Scientist: The target is an HTH cro/C1-type domain-containing protein from Rhizobium: MHVFRLPKGALIDMNMVSKIAKSPVAPSVGALLAEARLARGYSLDDVAETTGLTVAEVAALENDADFDASRIRRTASALGILEKICDAPR

The starting nanobody, numbered sequentially along its chain, is: QVQLVESGGGLVQAGGSLRLSCAASGFTGDIYMMAWFRRAPGKEREFVAAIRWSDGGTFYTDSVKGRFTISRDHAKNTVSLQMNSLRPEDTAVYYCATEPKNTDALYWGQGTRVTVSA

This is the structural model for those sequences.
Amino acid sequence: MHVFRLPKGALIDMNMVSKIAKSPVAPSVGALLAEARLARGYSLDDVAETTGLTVAEVAALENDADFDASRIRRTASALGILEKICDAPR
Amino acid sequence: QVQLVESGGGLVQAGGSLRLSCAASGFTGDIYMMAWFRRAPGKEREFVAAIRWSDGGTFYTDSVKGRFTISRDHAKNTVSLQMNSLRPEDTAVYYCATEPKNTDALYWGQGTRVTVSA
Repeated sequence: MHVFRLPKGALIDMNMVSKIAKSPVAPSVGALLAEARLARGYSLDDVAETTGLTVAEVAALENDADFDASRIRRTASALGILEKICDAPR
Repeated sequence: QVQLVESGGGLVQAGGSLRLSCAASGFTGDIYMMAWFRRAPGKEREFVAAIRWSDGGTFYTDSVKGRFTISRDHAKNTVSLQMNSLRPEDTAVYYCATEPKNTDALYWGQGTRVTVSA
């Protein structure tokens, strides 16, 4: 018996523990965004101003606390990594 | 005023190791992220590694993955970079950067020189 709905109970949740423990994990969307921002030397505010998001919204994307497709695509586009995001989970 | 103090740079032979350290002070509130960047002679500054202060999540540029490890001392606002299997192309001035919460800027240290001889 397990909590089906941890990150998003739509699928995979029981196998998630086994997969995480045993295989290399691809970077999350948040990790890809954070890495791209840091690679450019941008502050959170620089990205927020470019995307029209708030600093809190950009931080939430980087922390994997916000999975909104529109905010992700705007941020990824501003950071030049939109194609990488298309291959990321969710 | 924000101050960043880097240490640990030096001369090392290829294949060797160094540990860099950076302490941040002079700001109010908590750190969001601390990072290391480097600038090789004649090149632009490039990202090396970062650590998110809230959960210790780490980020690395591809060329250092598996060789460098970033870590933090949460209580002392100190970040370290353990650099193993060093290569001549890792020769650079290494800069510490901090991004405090609720600020609009990254803050930079003055850098510490790392030279890796062939």

Colleague: However plausible they seem, the structures and binding effects discussed here are predictions, not measurements.

Scientist: The first candidate changes the binder's phenylalanine 59 to valine, in CDR2. How does it do?

Colleague: It scores below the starting design, which remains the incumbent. Phe59 lies against Ala31 and Ala34 on a target helix, whereas the valine variant has no reliable predicted placement. Alanines offer a shallow, nonpolar surface that a broad ring can cover, and valine is probably too short to do so.

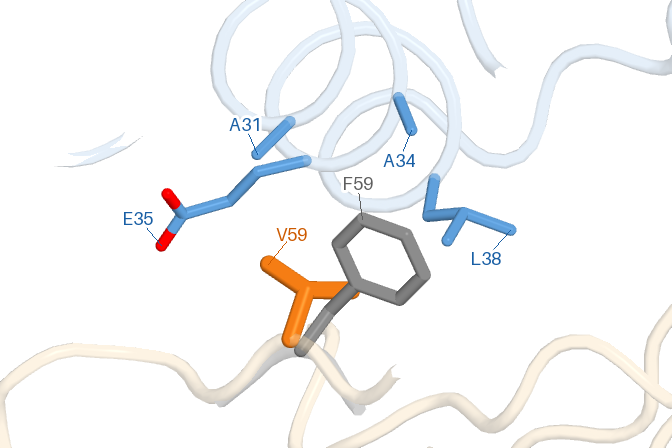
Phenylalanine 59 to valine, overlaid on the earlier pose, with the old side chain gray, the new one orange and target Ala31, Ala34, Glu35 and Leu38 blue. Dashes in these pictures mark polar contacts in a single prediction; a bond that most other predictions lack is treated as absent in the text.

Scientist: What about phenylalanine 59 to valine together with glutamate 99 to glycine, in CDR3?

Colleague: That pair also scores below the incumbent. The binder's Glu99 forms a salt bridge with target Arg37, hydrogen-bonds to the backbone of target Leu44 and rests against that leucine. Glycine has no side chain for these jobs, and the ring at 59 is gone too. The binding mode becomes uncertain, and I can't divide the loss between the mutations.

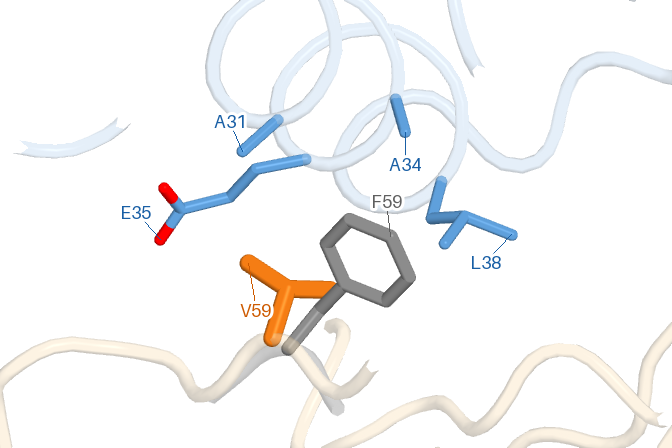
Phenylalanine 59 to valine on the earlier pose, beside target Ala31, Ala34, Glu35 and Leu38.

Scientist: Suppose both mutations are in CDR2: arginine 52 to tyrosine and phenylalanine 59 to asparagine.

Colleague: The candidate comes in below the starting design. Arg52 hydrogen-bonds to the target's Glu62 backbone and to Asn63, which it also leans on. Tyrosine has fewer hydrogen-bond donors, while asparagine puts a polar group where a ring covers two target alanines. Either could hurt, but there is no dependable pose to consult.

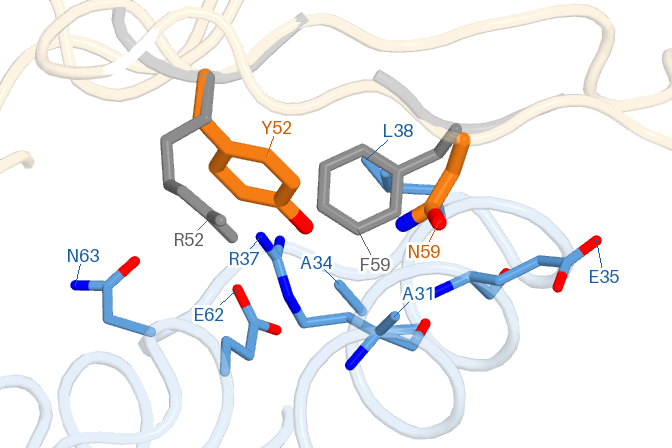
Arginine 52 to tyrosine and phenylalanine 59 to asparagine on the earlier pose, near target Ala31, Ala34, Glu62 and Asn63.

Scientist: And threonine 103 to serine with alanine 105 to serine, both in CDR3?

Colleague: This one scores above the starting design and becomes the incumbent. Thr103 has no consistent partner, while Ser103 grazes target Val55. Position 105 brushes target Ser43 before and after. Elsewhere, the binder's Ala50 and Phe59 gain packing against target Leu38. The serines' own contacts explain little, so perhaps the pair lets the binder settle differently. Neither can be credited alone, and both carry forward.

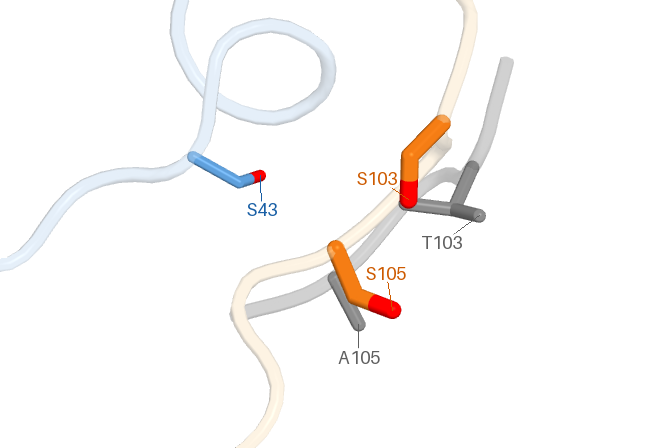
Threonine 103 to serine and alanine 105 to serine, with target Ser43.

Scientist: In CDR1, what happens with tyrosine 32 to leucine?

Colleague: It falls far below the new incumbent. Tyr32 sits against the target's Leu44 and Ala59 and hydrogen-bonds to its Glu62, serving a nonpolar patch and a polar neighbour at once. Leucine is hydrophobic but has neither the flat ring nor the hydroxyl, which may be why this variant can't be placed with confidence.

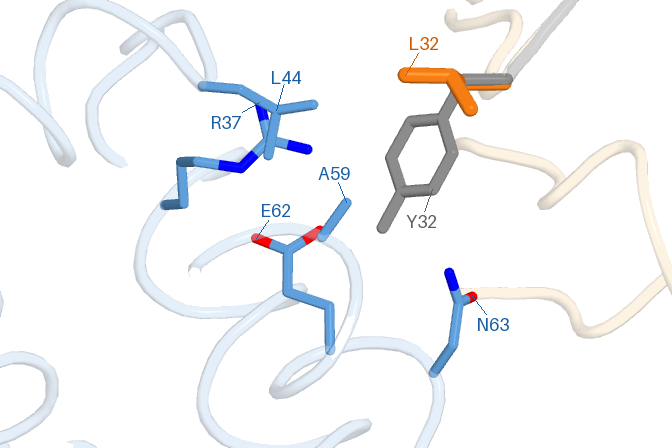
Tyrosine 32 to leucine on the earlier pose, with target Leu44, Ala59 and Glu62.

Scientist: How does arginine 52 to tyrosine fare by itself?

Colleague: Below the incumbent. Tyrosine keeps arginine's hydrogen bond to the target's Glu62 backbone, but the binder shifts. Its Tyr32 gains a hydrogen bond to target Asn63, and its Phe47 and Leu106 meet target Glu35 and Tyr42, respectively. Meanwhile, binder Phe37 leaves target Gly41, and binder Ala50 leaves target Leu38. Accommodating a rigid ring apparently costs more than the new contacts return.

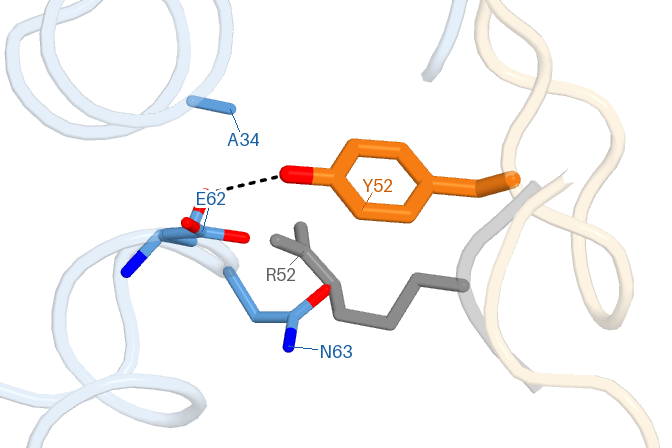
Arginine 52 to tyrosine, with target Ala34, Glu62 and Asn63.

Scientist: What about tyrosine 32 to phenylalanine?

Colleague: The incumbent scores above it. Phenylalanine could in principle still cover target Leu44 and Ala59, but it lacks the hydroxyl for bonding to Glu62, and its pose is uncertain. That suggests the polar tip matters. The drop is smaller than with leucine, so the ring probably contributes too.

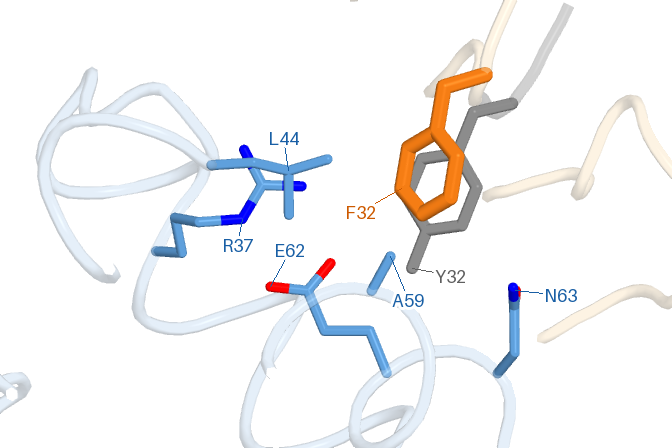
Tyrosine 32 to phenylalanine, near target Leu44, Ala59 and Glu62.

Scientist: Back in CDR3, how does serine 105 to arginine compare?

Colleague: It scores above the incumbent and takes its place. Like serine, Arg105 only skims target Ser43. The neighbouring binder residue, Asp104, gains a backbone hydrogen bond to Ser43. However, binder Ala50 and Phe59 lose their packing on target Leu38, and Arg52 loses its bond to the target's Glu62 backbone. These mixed changes don't clearly explain the gain.

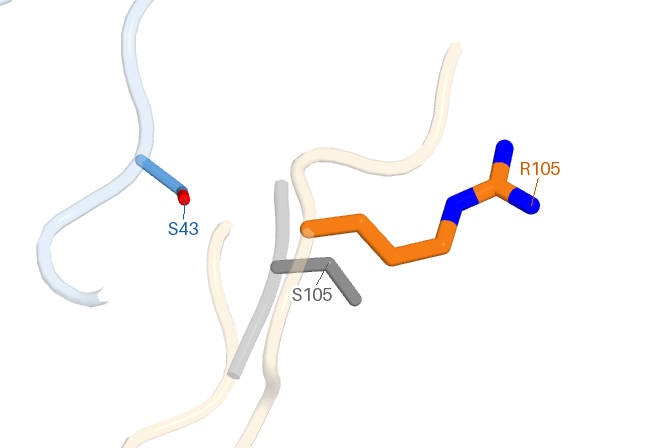
Serine 105 to arginine, beside target Ser43.

Scientist: Next is arginine 52 to lysine with glutamate 99 to aspartate.

Colleague: Together they score far below the incumbent, where Arg52 bonds to and lies against target Asn63. Glu99 there pairs with target Arg37, contacts Ser43 and Leu44, and bonds to the Leu44 backbone. Both charges are preserved, yet no convincing pose emerges. Lysine lacks arginine's branched tip and aspartate is a carbon shorter than glutamate, so geometry probably matters at one or both sites.

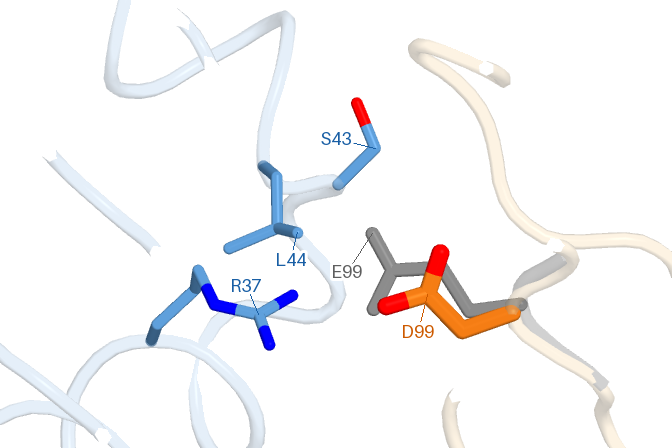
Glutamate 99 to aspartate on the earlier pose, with target Arg37, Ser43 and Leu44.

Scientist: And arginine 52 to leucine?

Colleague: That lands far below the incumbent, with no trustworthy placement. Leucine offers bulk, but its side chain cannot reproduce arginine's hydrogen bond to target Asn63. This polar part of the target seems to need a partner that can donate one.

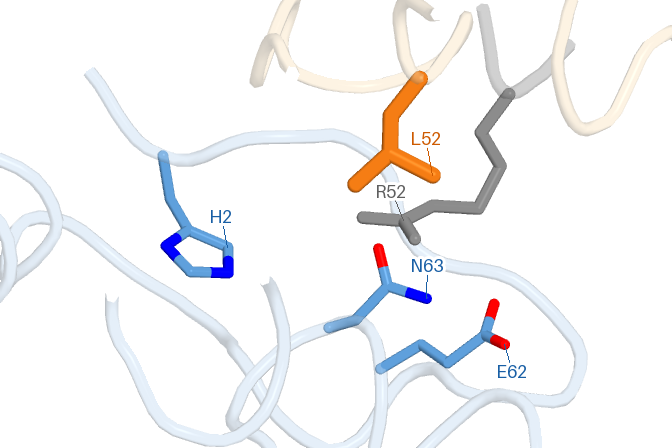
Arginine 52 to leucine, with target His2, Glu62 and Asn63.

Scientist: What does glutamate 99 to methionine do?

Colleague: It puts the candidate far below the incumbent. Methionine has comparable reach and flexibility, but no carboxylate to pair with target Arg37 or accept a strong hydrogen bond from the Leu44 backbone. The pose is unresolved, and I infer that filling the space isn't enough.

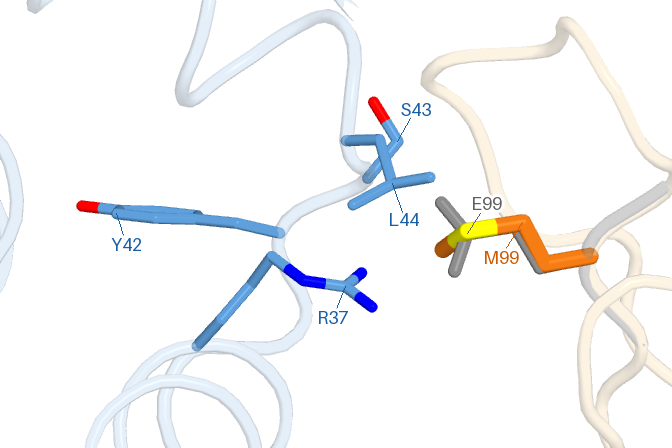
Glutamate 99 to methionine on the earlier pose, among target Arg37, Tyr42, Ser43 and Leu44.

Scientist: How about arginine 52 to alanine?

Colleague: Alanine scores far below the incumbent. A methyl group can supply neither arginine's reach nor its hydrogen bond to target Asn63, and the binder finds no clear seat. Since small and bulky nonpolar residues both do badly, lost polar contact is a likelier cause than crowding.

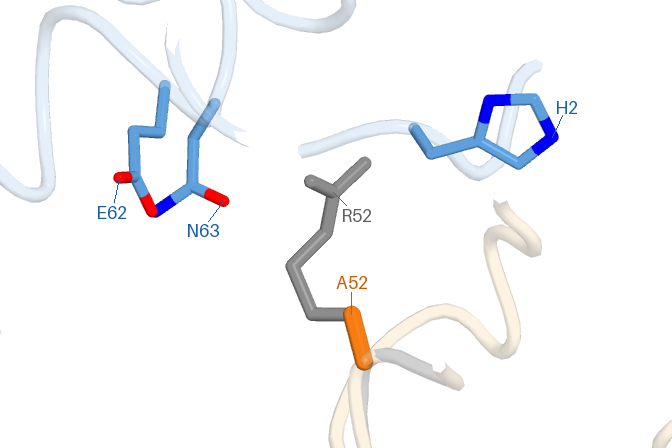
Arginine 52 to alanine on the earlier pose, near target His2, Glu62 and Asn63.

Scientist: Take glycine 57 to arginine, in CDR2, plus glutamate 99 to aspartate.

Colleague: The result is far below the incumbent. Gly57 makes no lasting target contact, and the prediction can't say where its replacement goes. Aspartate may be too short to bridge target Arg37 and the Leu44 backbone as glutamate does. Still, both aspartate candidates carry a second mutation, so its effect isn't isolated.

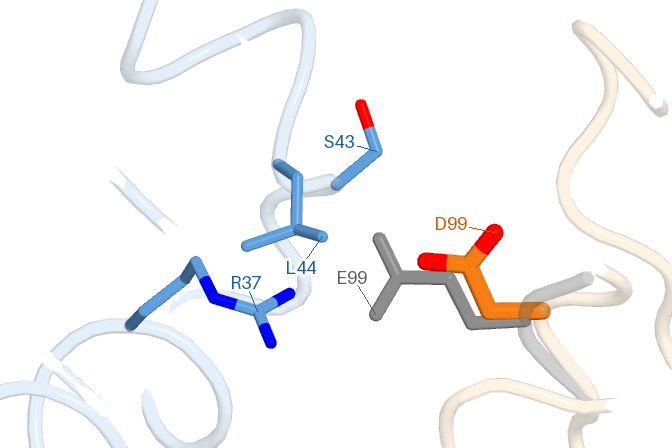
Glutamate 99 to aspartate, overlaid on the earlier pose beside target Arg37, Ser43 and Leu44.

Scientist: What of tyrosine 32 to asparagine combined with arginine 52 to leucine?

Colleague: The incumbent stays far above that combination. It removes both the ring covering target Leu44 and Ala59 and the arginine bonded to target Asn63, leaving the pose in doubt. Leucine at 52 already causes a large drop alone, so this says little about asparagine.

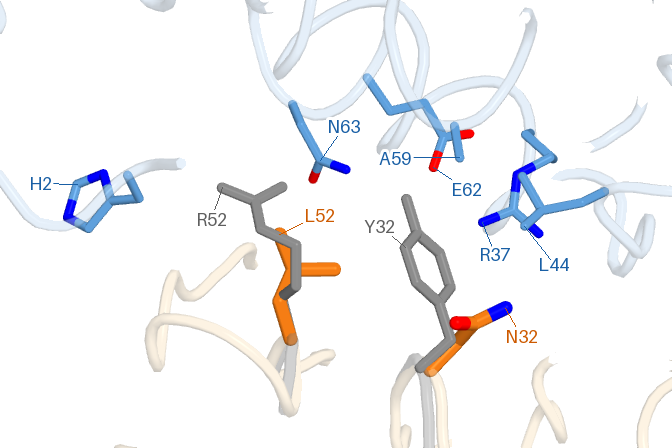
Tyrosine 32 to asparagine and arginine 52 to leucine on the earlier pose, with target Leu44, Ala59, Glu62 and Asn63.

Scientist: And within CDR3, glutamate 99 to proline with leucine 106 to tryptophan?

Colleague: They score far below the incumbent, without a credible binding mode. Proline gives up the carboxylate that engages target Arg37 and Leu44, and it constrains the binder's backbone. Leu106 rests on target Gly41, where tryptophan might be too large. Either or both could be responsible.

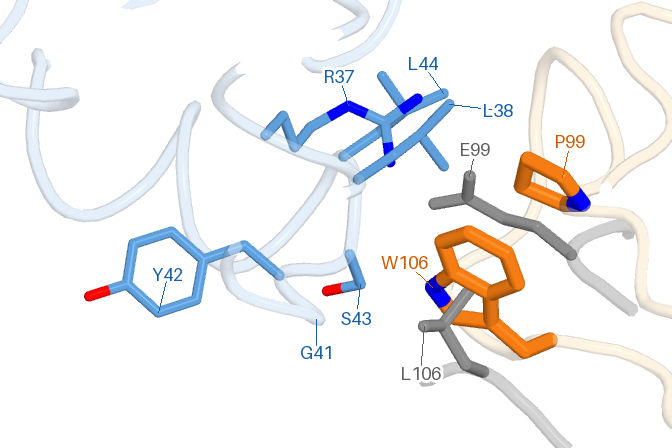
Glutamate 99 to proline and leucine 106 to tryptophan, near target Arg37, Gly41, Ser43 and Leu44.

Scientist: Where does aspartate 55 to glutamine, in CDR2, come out?

Colleague: It comes out below the incumbent. Asp55 has no regular contact with the target, while glutamine lightly meets target Asn63, and binder Arg52 regains its bond to the target's Glu62 backbone. Those contacts don't account for the decline.

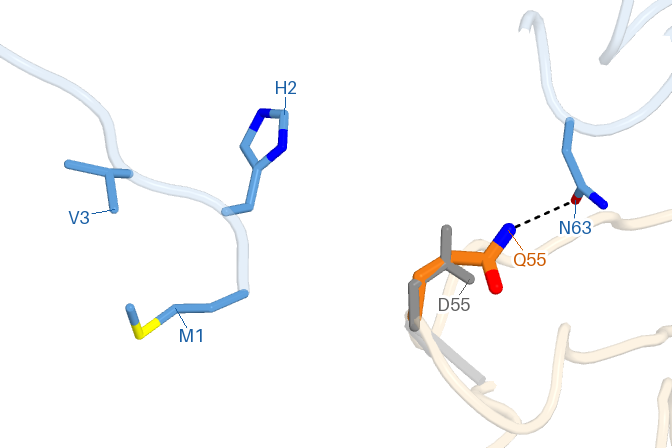
Aspartate 55 to glutamine, with target Met1, His2, Val3 and Asn63.

Scientist: What about aspartate 104 to glycine, in CDR3?

Colleague: This candidate scores far above the incumbent and replaces it. Asp104 makes a backbone hydrogen bond to target Ser43 but sits against target Asp45, putting two negative charges close together. Gly104 keeps that bond and adds backbone-to-backbone hydrogen bonds with target Leu44 and Asp45. Removing the side chain plausibly relieves repulsion and lets the two main chains approach.

Elsewhere, binder Ala50 and Phe59 return to target Leu38, and Arg52 bonds to the target's Glu62 backbone again. Binder Phe37 loses contact with target Leu38, as does Leu106 with target Gly41.

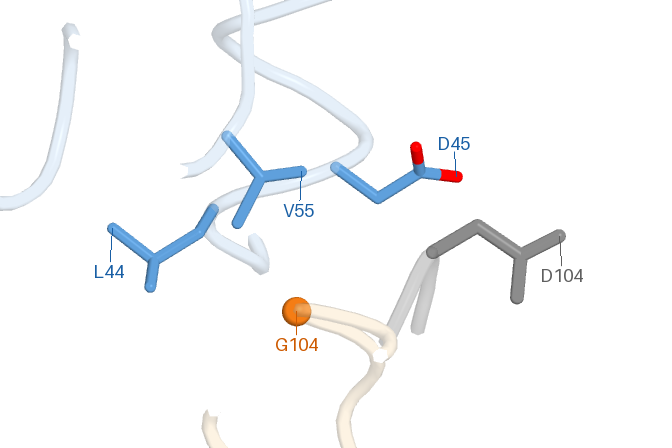
Aspartate 104 to glycine, with the old binder laid onto the new pose beside target Leu44, Asp45 and Val55.

Scientist: From there, how does glutamate 99 to phenylalanine do?

Colleague: It drops far below the incumbent, in which Glu99 still holds target Arg37 and Leu44. The variant has no well-defined pose. A bulky, uncharged ring can't replace the salt bridge or the backbone hydrogen bond, which fits the methionine result.

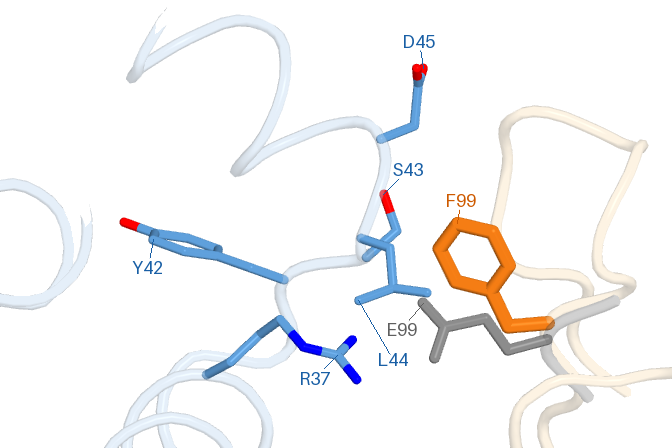
Glutamate 99 to phenylalanine on the earlier pose, near target Arg37, Ser43, Leu44 and Asp45.

Scientist: And tyrosine 32 to alanine?

Colleague: That scores far below the incumbent too, and its placement is unreliable. Alanine removes the ring that meets target Leu44 and Ala59 along with the hydroxyl that reaches Glu62. As with leucine, losing both seems especially costly.

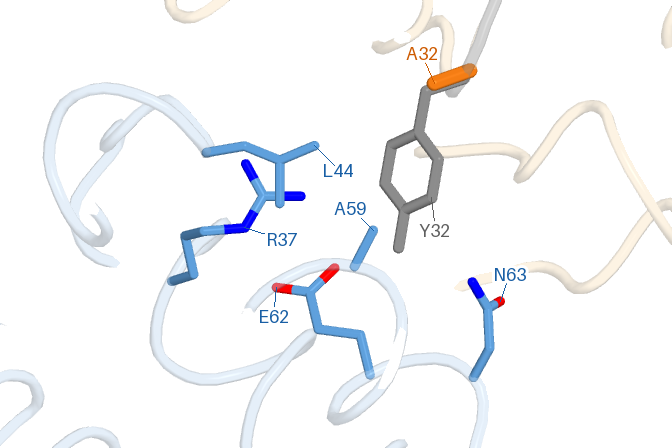
Tyrosine 32 to alanine on the earlier pose, beside target Leu44, Ala59 and Glu62.

Scientist: Which design is best overall?

Colleague: The one carrying threonine 103 to serine, aspartate 104 to glycine and alanine 105 to arginine. It scores far above the start, with a confidently predicted interface in which Arg105 now forms a salt bridge with target Asp45. Its sequence is: QVQLVESGGGLVQAGGSLRLSCAASGFTGDIYMMAWFRRAPGKEREFVAAIRWSDGGTFYTDSVKGRFTISRDHAKNTVSLQMNSLRPEDTAVYYCATEPKNSGRLYWGQGTRVTVSA

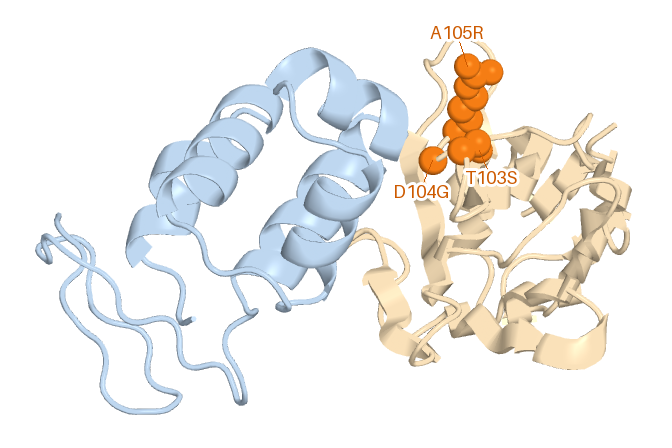
The whole final complex, with the target pale blue, the binder pale orange and side chains that differ from the start as orange spheres.

Scientist: So what does this target want from a binder?

Colleague: The predictions favor three anchors: glutamate at 99 for the target's Arg37 and Leu44 backbone, tyrosine at 32 for its Leu44, Ala59 and Glu62, and arginine at 52 for its Asn63 and Glu62 backbone. They also favor a broad ring at 59 over target Ala31 and Ala34, joining binder Met33, Phe47 and Ala50 around target Leu38.

In CDR3, they prefer glycine at 104, bonding to the target's main chain, with arginine at 105 beside target Asp45. Avoid aspartate at 104, nonpolar replacements at 52 or 99, and removing either ring or hydroxyl at 32, all of which are expected to weaken binding.